Client: The target is a carboxypeptidase regulatory-like domain-containing protein from Haloplanus: MRRRRLLALLGSLSLAGCTGGPGDPITSLAVNKDDTAHTVAARVVRDEQVVIEGTVTVDAEGVAELGTTPWRAGRYRVTARVDGEPALDETVRAEEWFNQLDVVVDADGSVELNRARAA

The starting nanobody, numbered sequentially like the target, is: EVQLLESGGGLVQPGGSLRLSCAASGRSLSNYDMAWFRQAPGKERELVSEIKSDGSTDYADSVKGRFTISRDNSKNTLYLQMNSLKPEDTAVYYCNADKRLGTVPLNYWGQGTLVTVSS

Backbone model:
């Protein structure tokens, strides 16, 4: 099968080059715990490269996707505006795989960063 | 905002029955996992029963066969039918609603309703 031959070649290359987690890509969500909609504009910079940039309107008690990027170890700076106002500027150093990097609007209007592994 | 209000507690003799209700307001909870917890004086709060959004149910061993959890999504209401009540069932019973927003939990608690089982 042509597809199976391609997978075998990729398998060999994977053995030669894998040093990081082979899991899903990182997804950034805007998570809204509040009871009104919010517009979230966020930017994720990894080691001086913008890897996620998005703007979404998130309904009350809802989520919306900001973007995705392949996993790589590094320093992640996450900035976000909520309803046009600066609300988050945090840096995390990630040495172990994760697949969620979310901007969370809490019910009291405060904004937090969530880093997690989702199944 | 979501509010949970328990009712149906009271004084009952051993072997008796009670039906607890938890009325939810603010939003439909049909896609939430709902649960009853209880806390006796001086003890830790414990899970009594859960009904997931897909309708599956689970029970603590101490109440299996005696208690039945149910929900009516059209009335936004959770129920607990408690039969063959025992003195050790005496507690404040709390309604809980839980929804996952990605890996971020969103949950609500009621204020509780007292059940006393005594001769």

Consultant: Every structure and binding effect here is computed, not measured.

Client: The first design is p.Gly102Ala + p.Leu106Ile, in the nanobody's CDR3. Gly102 grazes target Leu29 and Val63, while Leu106 lies against target Lys33 and Glu61. What happens?

Consultant: The pair is predicted to be beneficial and becomes the working design. Both positions keep their partners, and binder Lys99 trades a hydrogen bond to the Glu61 backbone for a salt bridge with that residue. The loop may be stiffer, but neither mutation can be credited alone.

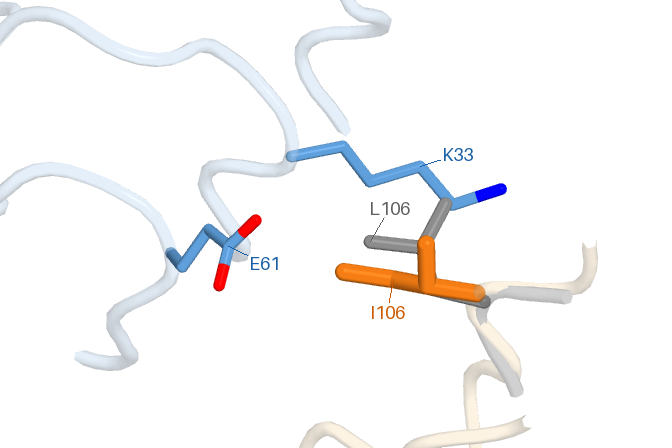
p.Leu106Ile beside target Lys33 and Glu61, with the old side chain gray, the new one orange and target residues blue. These views use one predicted model apiece and draw its polar contacts as dashes; the discussion ignores those that don't recur across predictions.

Client: What about p.Val104Ile + p.Pro105Asn + p.Ile106Leu? Binder Val104 touches target Val31, Lys33, Val104 and Asn114. Pro105's backbone hydrogen-bonds to Lys33, and Ile106 meets Lys33 and Glu61.

Consultant: Predicted affinity is far lower, so all three are dropped. No reliable pose emerges to show why. Leucine at 106 worked in the starting design, which casts suspicion on the other mutations or the combination.

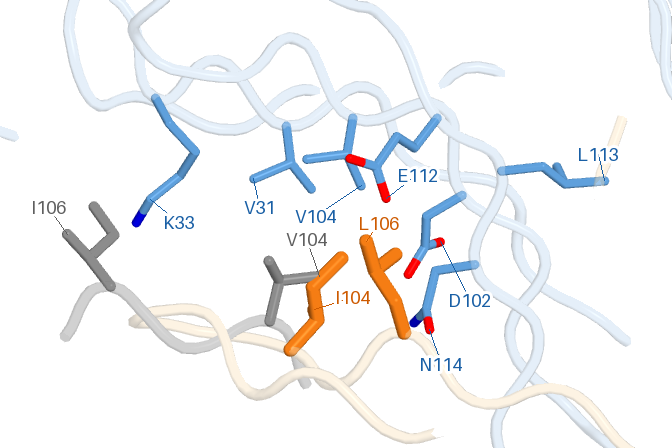
p.Val104Ile and p.Ile106Leu near target Val31, Lys33, Val104 and Asn114.

Client: And p.Tyr108Phe? This CDR3 tyrosine initially hydrogen-bonds to target Glu61, but has no consistent partner in the working design.

Consultant: It ranks higher and is kept. Phe108 has no consistent partner either, so the contacts don't explain the gain. Shedding an unpaired hydroxyl might help.

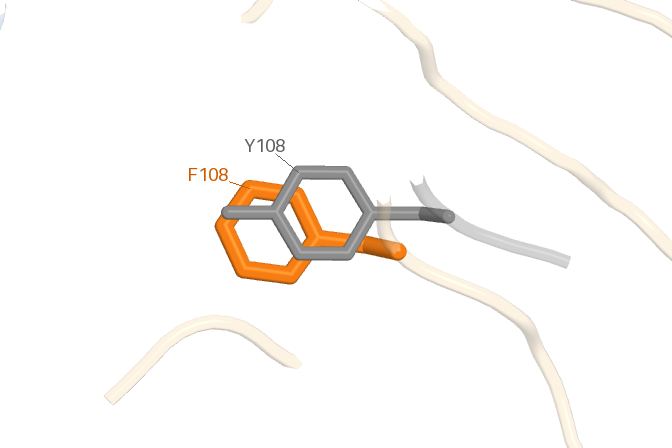
p.Tyr108Phe, with no target residue close enough to draw.

Client: In CDR1, how does p.Asn31His + p.Tyr32Ile fare? Asn31 makes no lasting target contact, while Tyr32 rests on target Glu61 and hydrogen-bonds to it.

Consultant: It is predicted to destabilize the complex severely, leaving no trustworthy pose, and is discarded. Isoleucine offers neither the ring nor the hydroxyl, a plausible cause, although His31 could contribute.

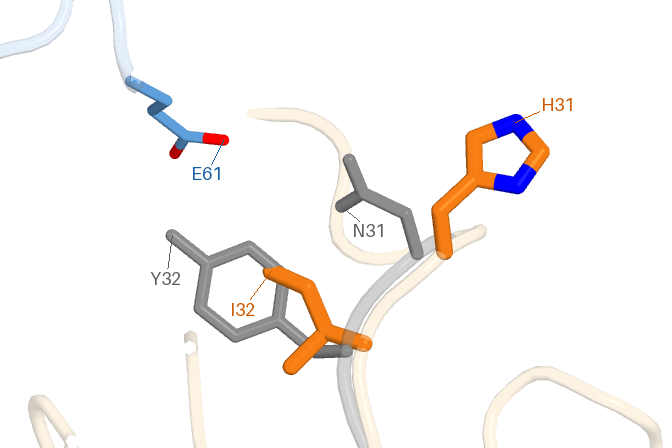
p.Tyr32Ile and p.Asn31His overlaid on the earlier pose, with target Glu61.

Client: Take p.Arg27Asp. This CDR1 arginine lies along target Glu61, forms a salt bridge with it and hydrogen-bonds to the backbone of target Lys33.

Consultant: That is computed to be highly unfavorable, so Arg27 stays. The binder's placement becomes uncertain. Aspartate probably falls short of the backbone and replaces attraction to Glu61 with repulsion.

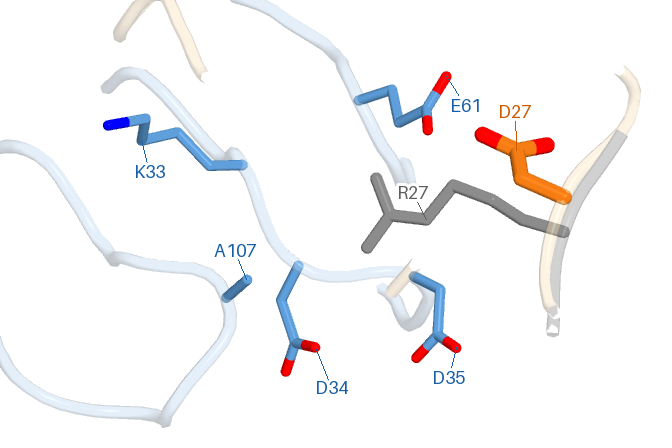
p.Arg27Asp overlaid on the earlier pose, near target Lys33, Asp34, Asp35 and Glu61.

Client: How about p.Leu101Ile in CDR3, where leucine nestles against target Val31, Glu61 and Val63?

Consultant: It is predicted to be neutral and is not adopted. Isoleucine reaches the same residues, though binder Ile106 loses touch with Glu61. This largely hydrophobic patch of the target's strands seems to accept either isomer.

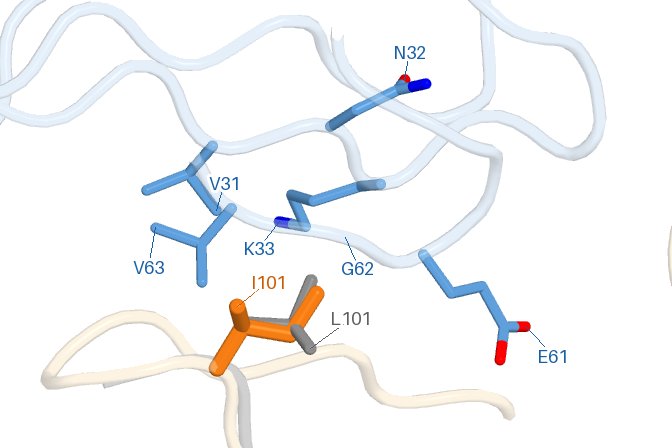
p.Leu101Ile against target Val31, Glu61 and Val63.

Client: Then p.Leu101Ile + p.Thr103His + p.Pro105Asn? Leu101 sits on that patch, Thr103 hydrogen-bonds to target Asn114 and touches Ala116 and Ala118, and Pro105's backbone bonds to target Lys33.

Consultant: Predicted affinity is higher, making this the working design. His103 contacts target Leu29, Gln100 and Ala118 and hydrogen-bonds to target Asp102. Ile101 and Asn105 preserve the earlier interactions. Binder Arg27 loses its packing on Glu61, and binder Val104 leaves target Val104 and Asn114. Histidine's larger, polar ring could explain the gain, since Ile101 alone changes little, but its effect is not separated from Asn105's.

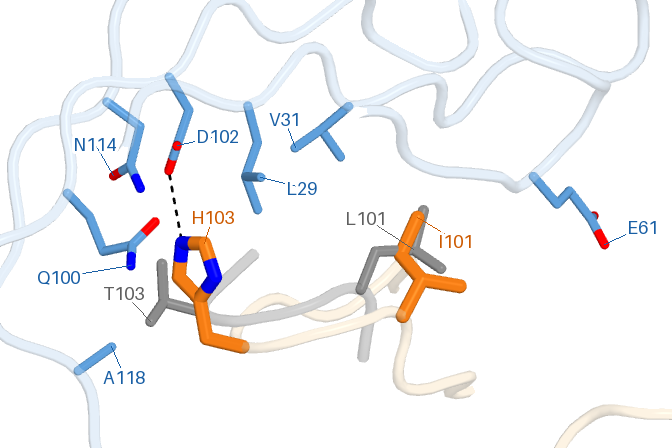
p.Thr103His and p.Leu101Ile among target Leu29, Val31, Glu61, Gln100, Asp102 and Ala118.

Client: What does p.Val104Leu do, now that the binder's valine touches only target Val31?

Consultant: It is predicted to stabilize the complex and carries forward. The pose shifts, Leu104 contacts target Val31, Lys33 and Asn114, and binder Ile101 picks up target Gly62. Longer reach probably helps. Shape may matter too, as isoleucine, which branches nearer the backbone, is part of the earlier unfavorable combination.

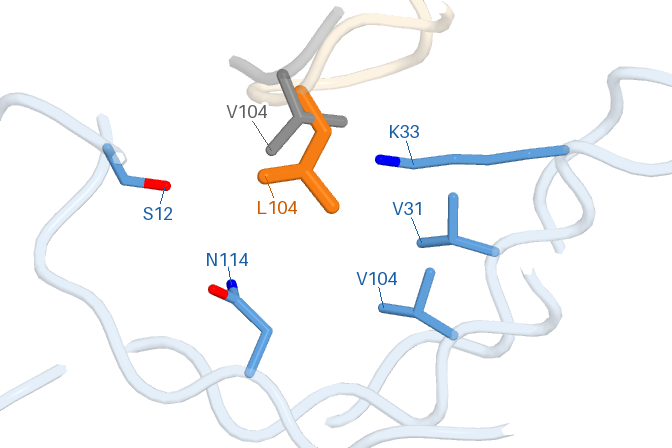
p.Val104Leu near target Val31, Lys33, Val104 and Asn114.

Client: Consider p.Lys52Arg + p.Asp98Gly + p.Asn105Phe. Lys52 in CDR2 has no regular partner, Asp98 in CDR3 brushes target Arg4, and Asn105's backbone bonds to target Lys33.

Consultant: This ranks lower and is set aside. Arg52 skims target Met1, Gly98 skims Arg5, and Phe105 keeps the backbone bond while touching target Ala8. The binder moves, separating its Ile101 from target Val63 and breaking a hydrogen bond from its His103 to target Asn114. Those losses may outweigh the peripheral gains, whichever mutation causes them.

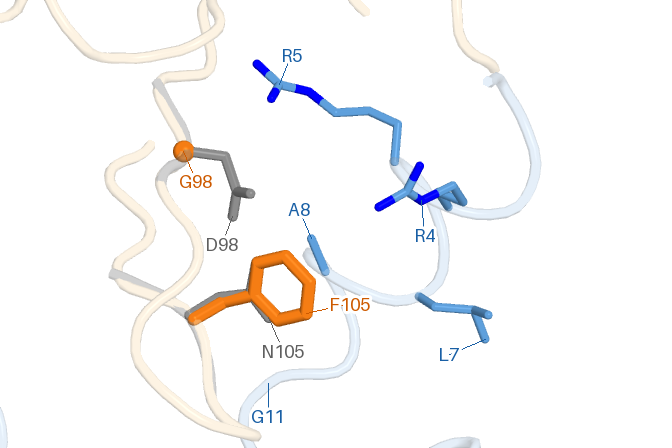
p.Asn105Phe and p.Asp98Gly near target Arg4, Arg5 and Ala8.

Client: And p.Gly26Asn + p.Ala102Leu? Gly26 in CDR1 lightly touches target Asp35, and Ala102 rests on target Val63.

Consultant: The pair is predicted to be deleterious and is not kept. Both positions retain their partners, but the pose changes and binder Ile101 loses target Val31, Gly62 and Val63. Bulky Leu102 may lever its neighbor away, though Asn26 cannot be excluded.

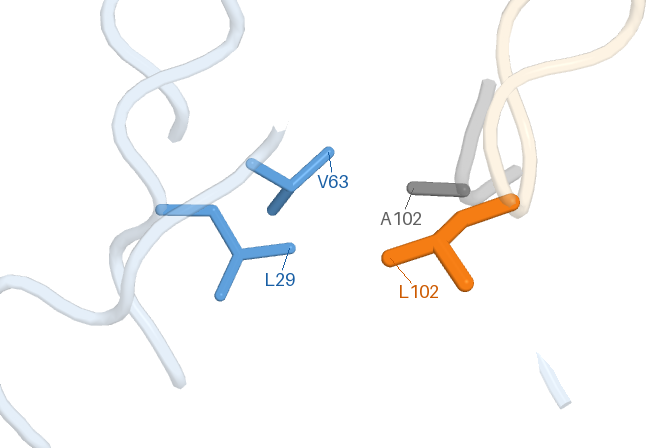
p.Ala102Leu beside target Leu29 and Val63.

Client: What of p.Asp98Ile + p.Ala102Gly + p.Leu104Val? Asp98 grazes target Arg4, Ala102 meets Val63, and Leu104 spans Val31, Lys33 and Asn114.

Consultant: It ranks far lower, so the working design stands. In an altered pose, Ile98 has no lasting contact, Gly102 only skims target Val63, and binder Val104 retains just target Lys33. Thinner packing is a likely cause, consistent with leucine's earlier advantage at 104, but each mutation's share is unknown.

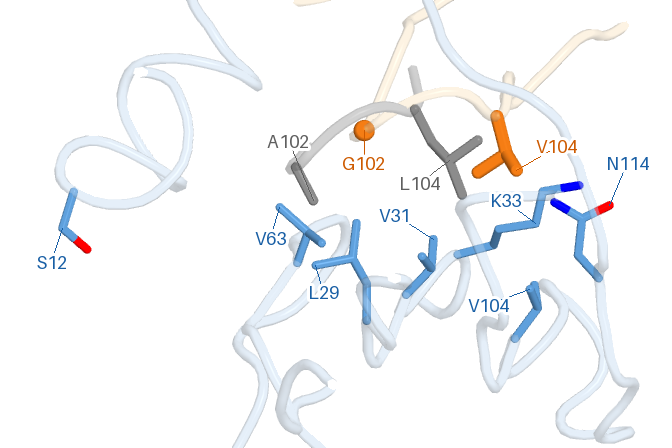
p.Leu104Val and p.Ala102Gly near target Val31, Lys33, Val63 and Asn114.

Client: How does p.Gly26Ser + p.Arg27Lys compare? Gly26 brushes target Asp35. Arg27 lies against Asp35, bonds to the Lys33 backbone and pairs with Glu61.

Consultant: Predicted affinity is much lower, and both are rejected. The binder repositions, Ser26 has no stable contact, and Lys27 keeps only the salt bridge. Charge alone may not replace arginine's broad, hydrogen-bonding tip. Losing glycine's flexibility could also matter, since both designs that replace Gly26 rank lower.

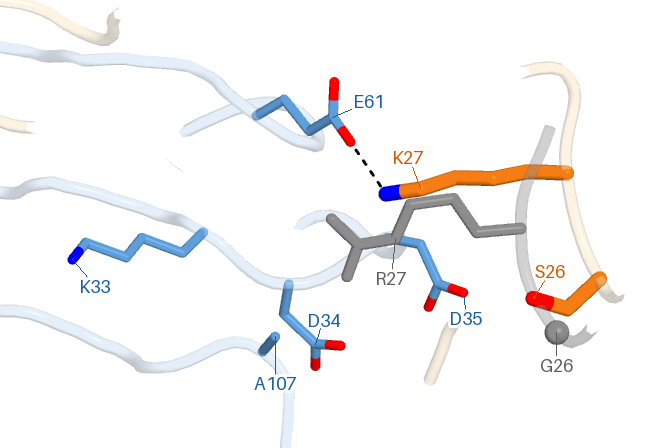
p.Arg27Lys and p.Gly26Ser near target Lys33, Asp35 and Glu61.

Client: What about p.Asp98Asn, at the aspartate that just reaches target Arg4?

Consultant: It is computed to be neutral, and Asp98 stays. The pose shifts and Asn98 finds no regular partner, suggesting that the negative charge contributes little.

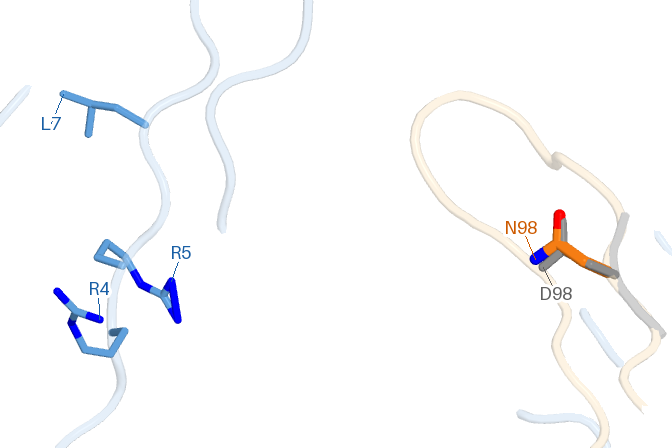
p.Asp98Asn near target Arg4, Arg5 and Leu7.

Client: And p.Ala35Tyr, in CDR1? This alanine also makes marginal contact with target Arg4.

Consultant: Predicted affinity is essentially unchanged, so it is not adopted. The binder settles differently, with Tyr35 making no consistent contact. The ring apparently finds nothing useful to hold.

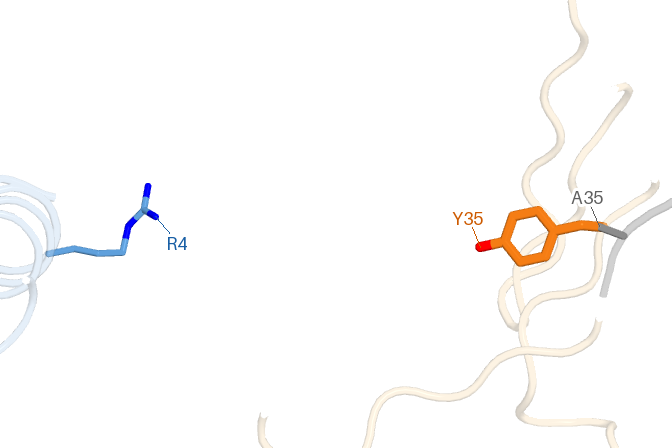
p.Ala35Tyr with target Arg4.

Client: Back in CDR3, what does p.Ile106Asp do? The isoleucine lies against target Lys33 and Glu61.

Consultant: It is predicted to be strongly deleterious and is discarded, with no dependable pose. Aspartate might pair with Lys33, but it would probably repel Glu61 and give up packing against the hydrocarbon stems of both residues.

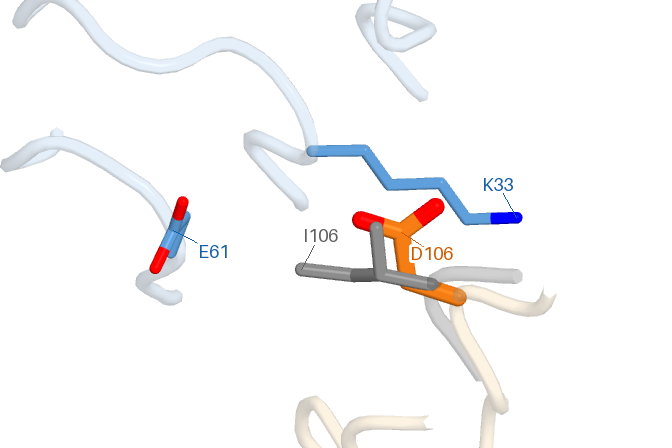
p.Ile106Asp near target Lys33 and Glu61.

Client: What about p.Asn107Phe next door, where asparagine has no persistent target contact?

Consultant: That ranks much lower and yields no convincing pose, so Asn107 remains. The contacts offer no explanation. Asparagine may support the loop's shape, or the ring may not fit.

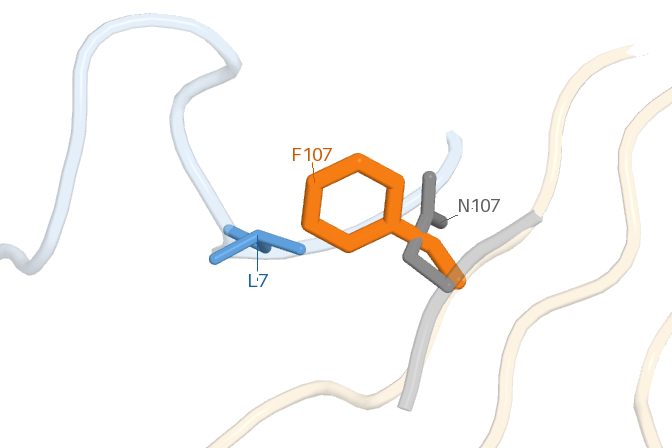
p.Asn107Phe overlaid on the earlier pose, near target Leu7.

Client: And p.Ile106Phe, again replacing the isoleucine against target Lys33 and Glu61?

Consultant: It is computed to be very unfavorable and is dropped. In a shifted pose, Phe106 touches target Lys33 and Ala107 but no longer Glu61. Together with the aspartate result, this suggests the site needs moderate size as well as hydrophobicity.

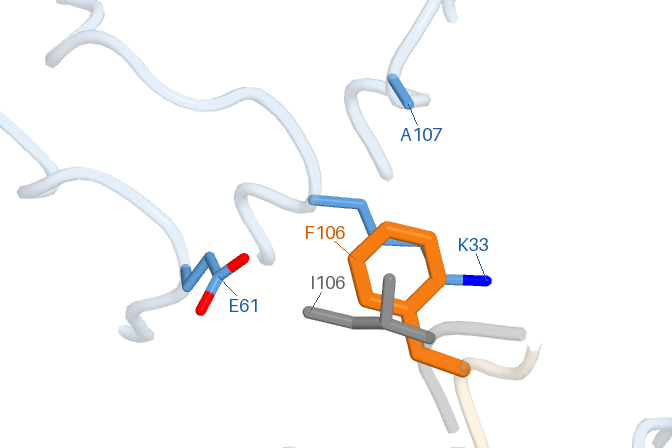
p.Ile106Phe among target Lys33, Glu61 and Ala107.

Client: Which design is best overall?

Consultant: The one carrying p.Leu101Ile + p.Gly102Ala + p.Thr103His + p.Val104Leu + p.Pro105Asn + p.Leu106Ile + p.Tyr108Phe. It ranks far higher than the start, with a confidently predicted interface: EVQLLESGGGLVQPGGSLRLSCAASGRSLSNYDMAWFRQAPGKERELVSEIKSDGSTDYADSVKGRFTISRDNSKNTLYLQMNSLKPEDTAVYYCNADKRIAHLNINFWGQGTLVTVSS

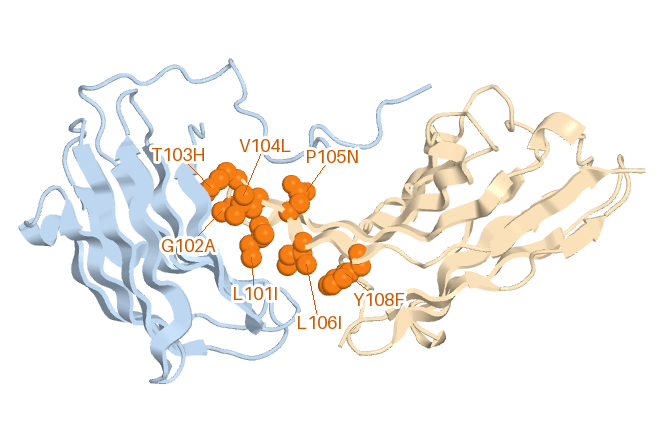
The final complex, with the target pale blue, the binder pale orange and side chains that differ from the start as orange spheres.

Client: So what does this target want from a binder?

Consultant: The predictions favor surrounding target Glu61 with the binder's Arg27, Lys99 and Tyr32, which supply salt bridges and a hydrogen bond. Arg27 also holds the backbone of target Lys33.

Along CDR3, they favor closely fitted aliphatic side chains: isoleucine or leucine at 101 on target Val31 and Val63, small alanine at 102, leucine at 104 across target Val31, Lys33 and Asn114, and isoleucine at 106 against Lys33 and Glu61. His103 hydrogen-bonds to target Asp102 and Asn114, while position 105 bonds to Lys33 through its backbone. Phenylalanine is preferred at 108 and ends up against target Ala107. Binder Asp33, Glu50 and Asn96 engage target Arg4, with Asn96 also reaching Arg5, though their importance is untested.

The predictions argue against aspartate at binder positions 27 or 106 and phenylalanine at 106 or 107. Less certainly, because these mutations come in combinations, they discourage replacing Gly26 or Tyr32, lysine at 27 and a bulky side chain at 102.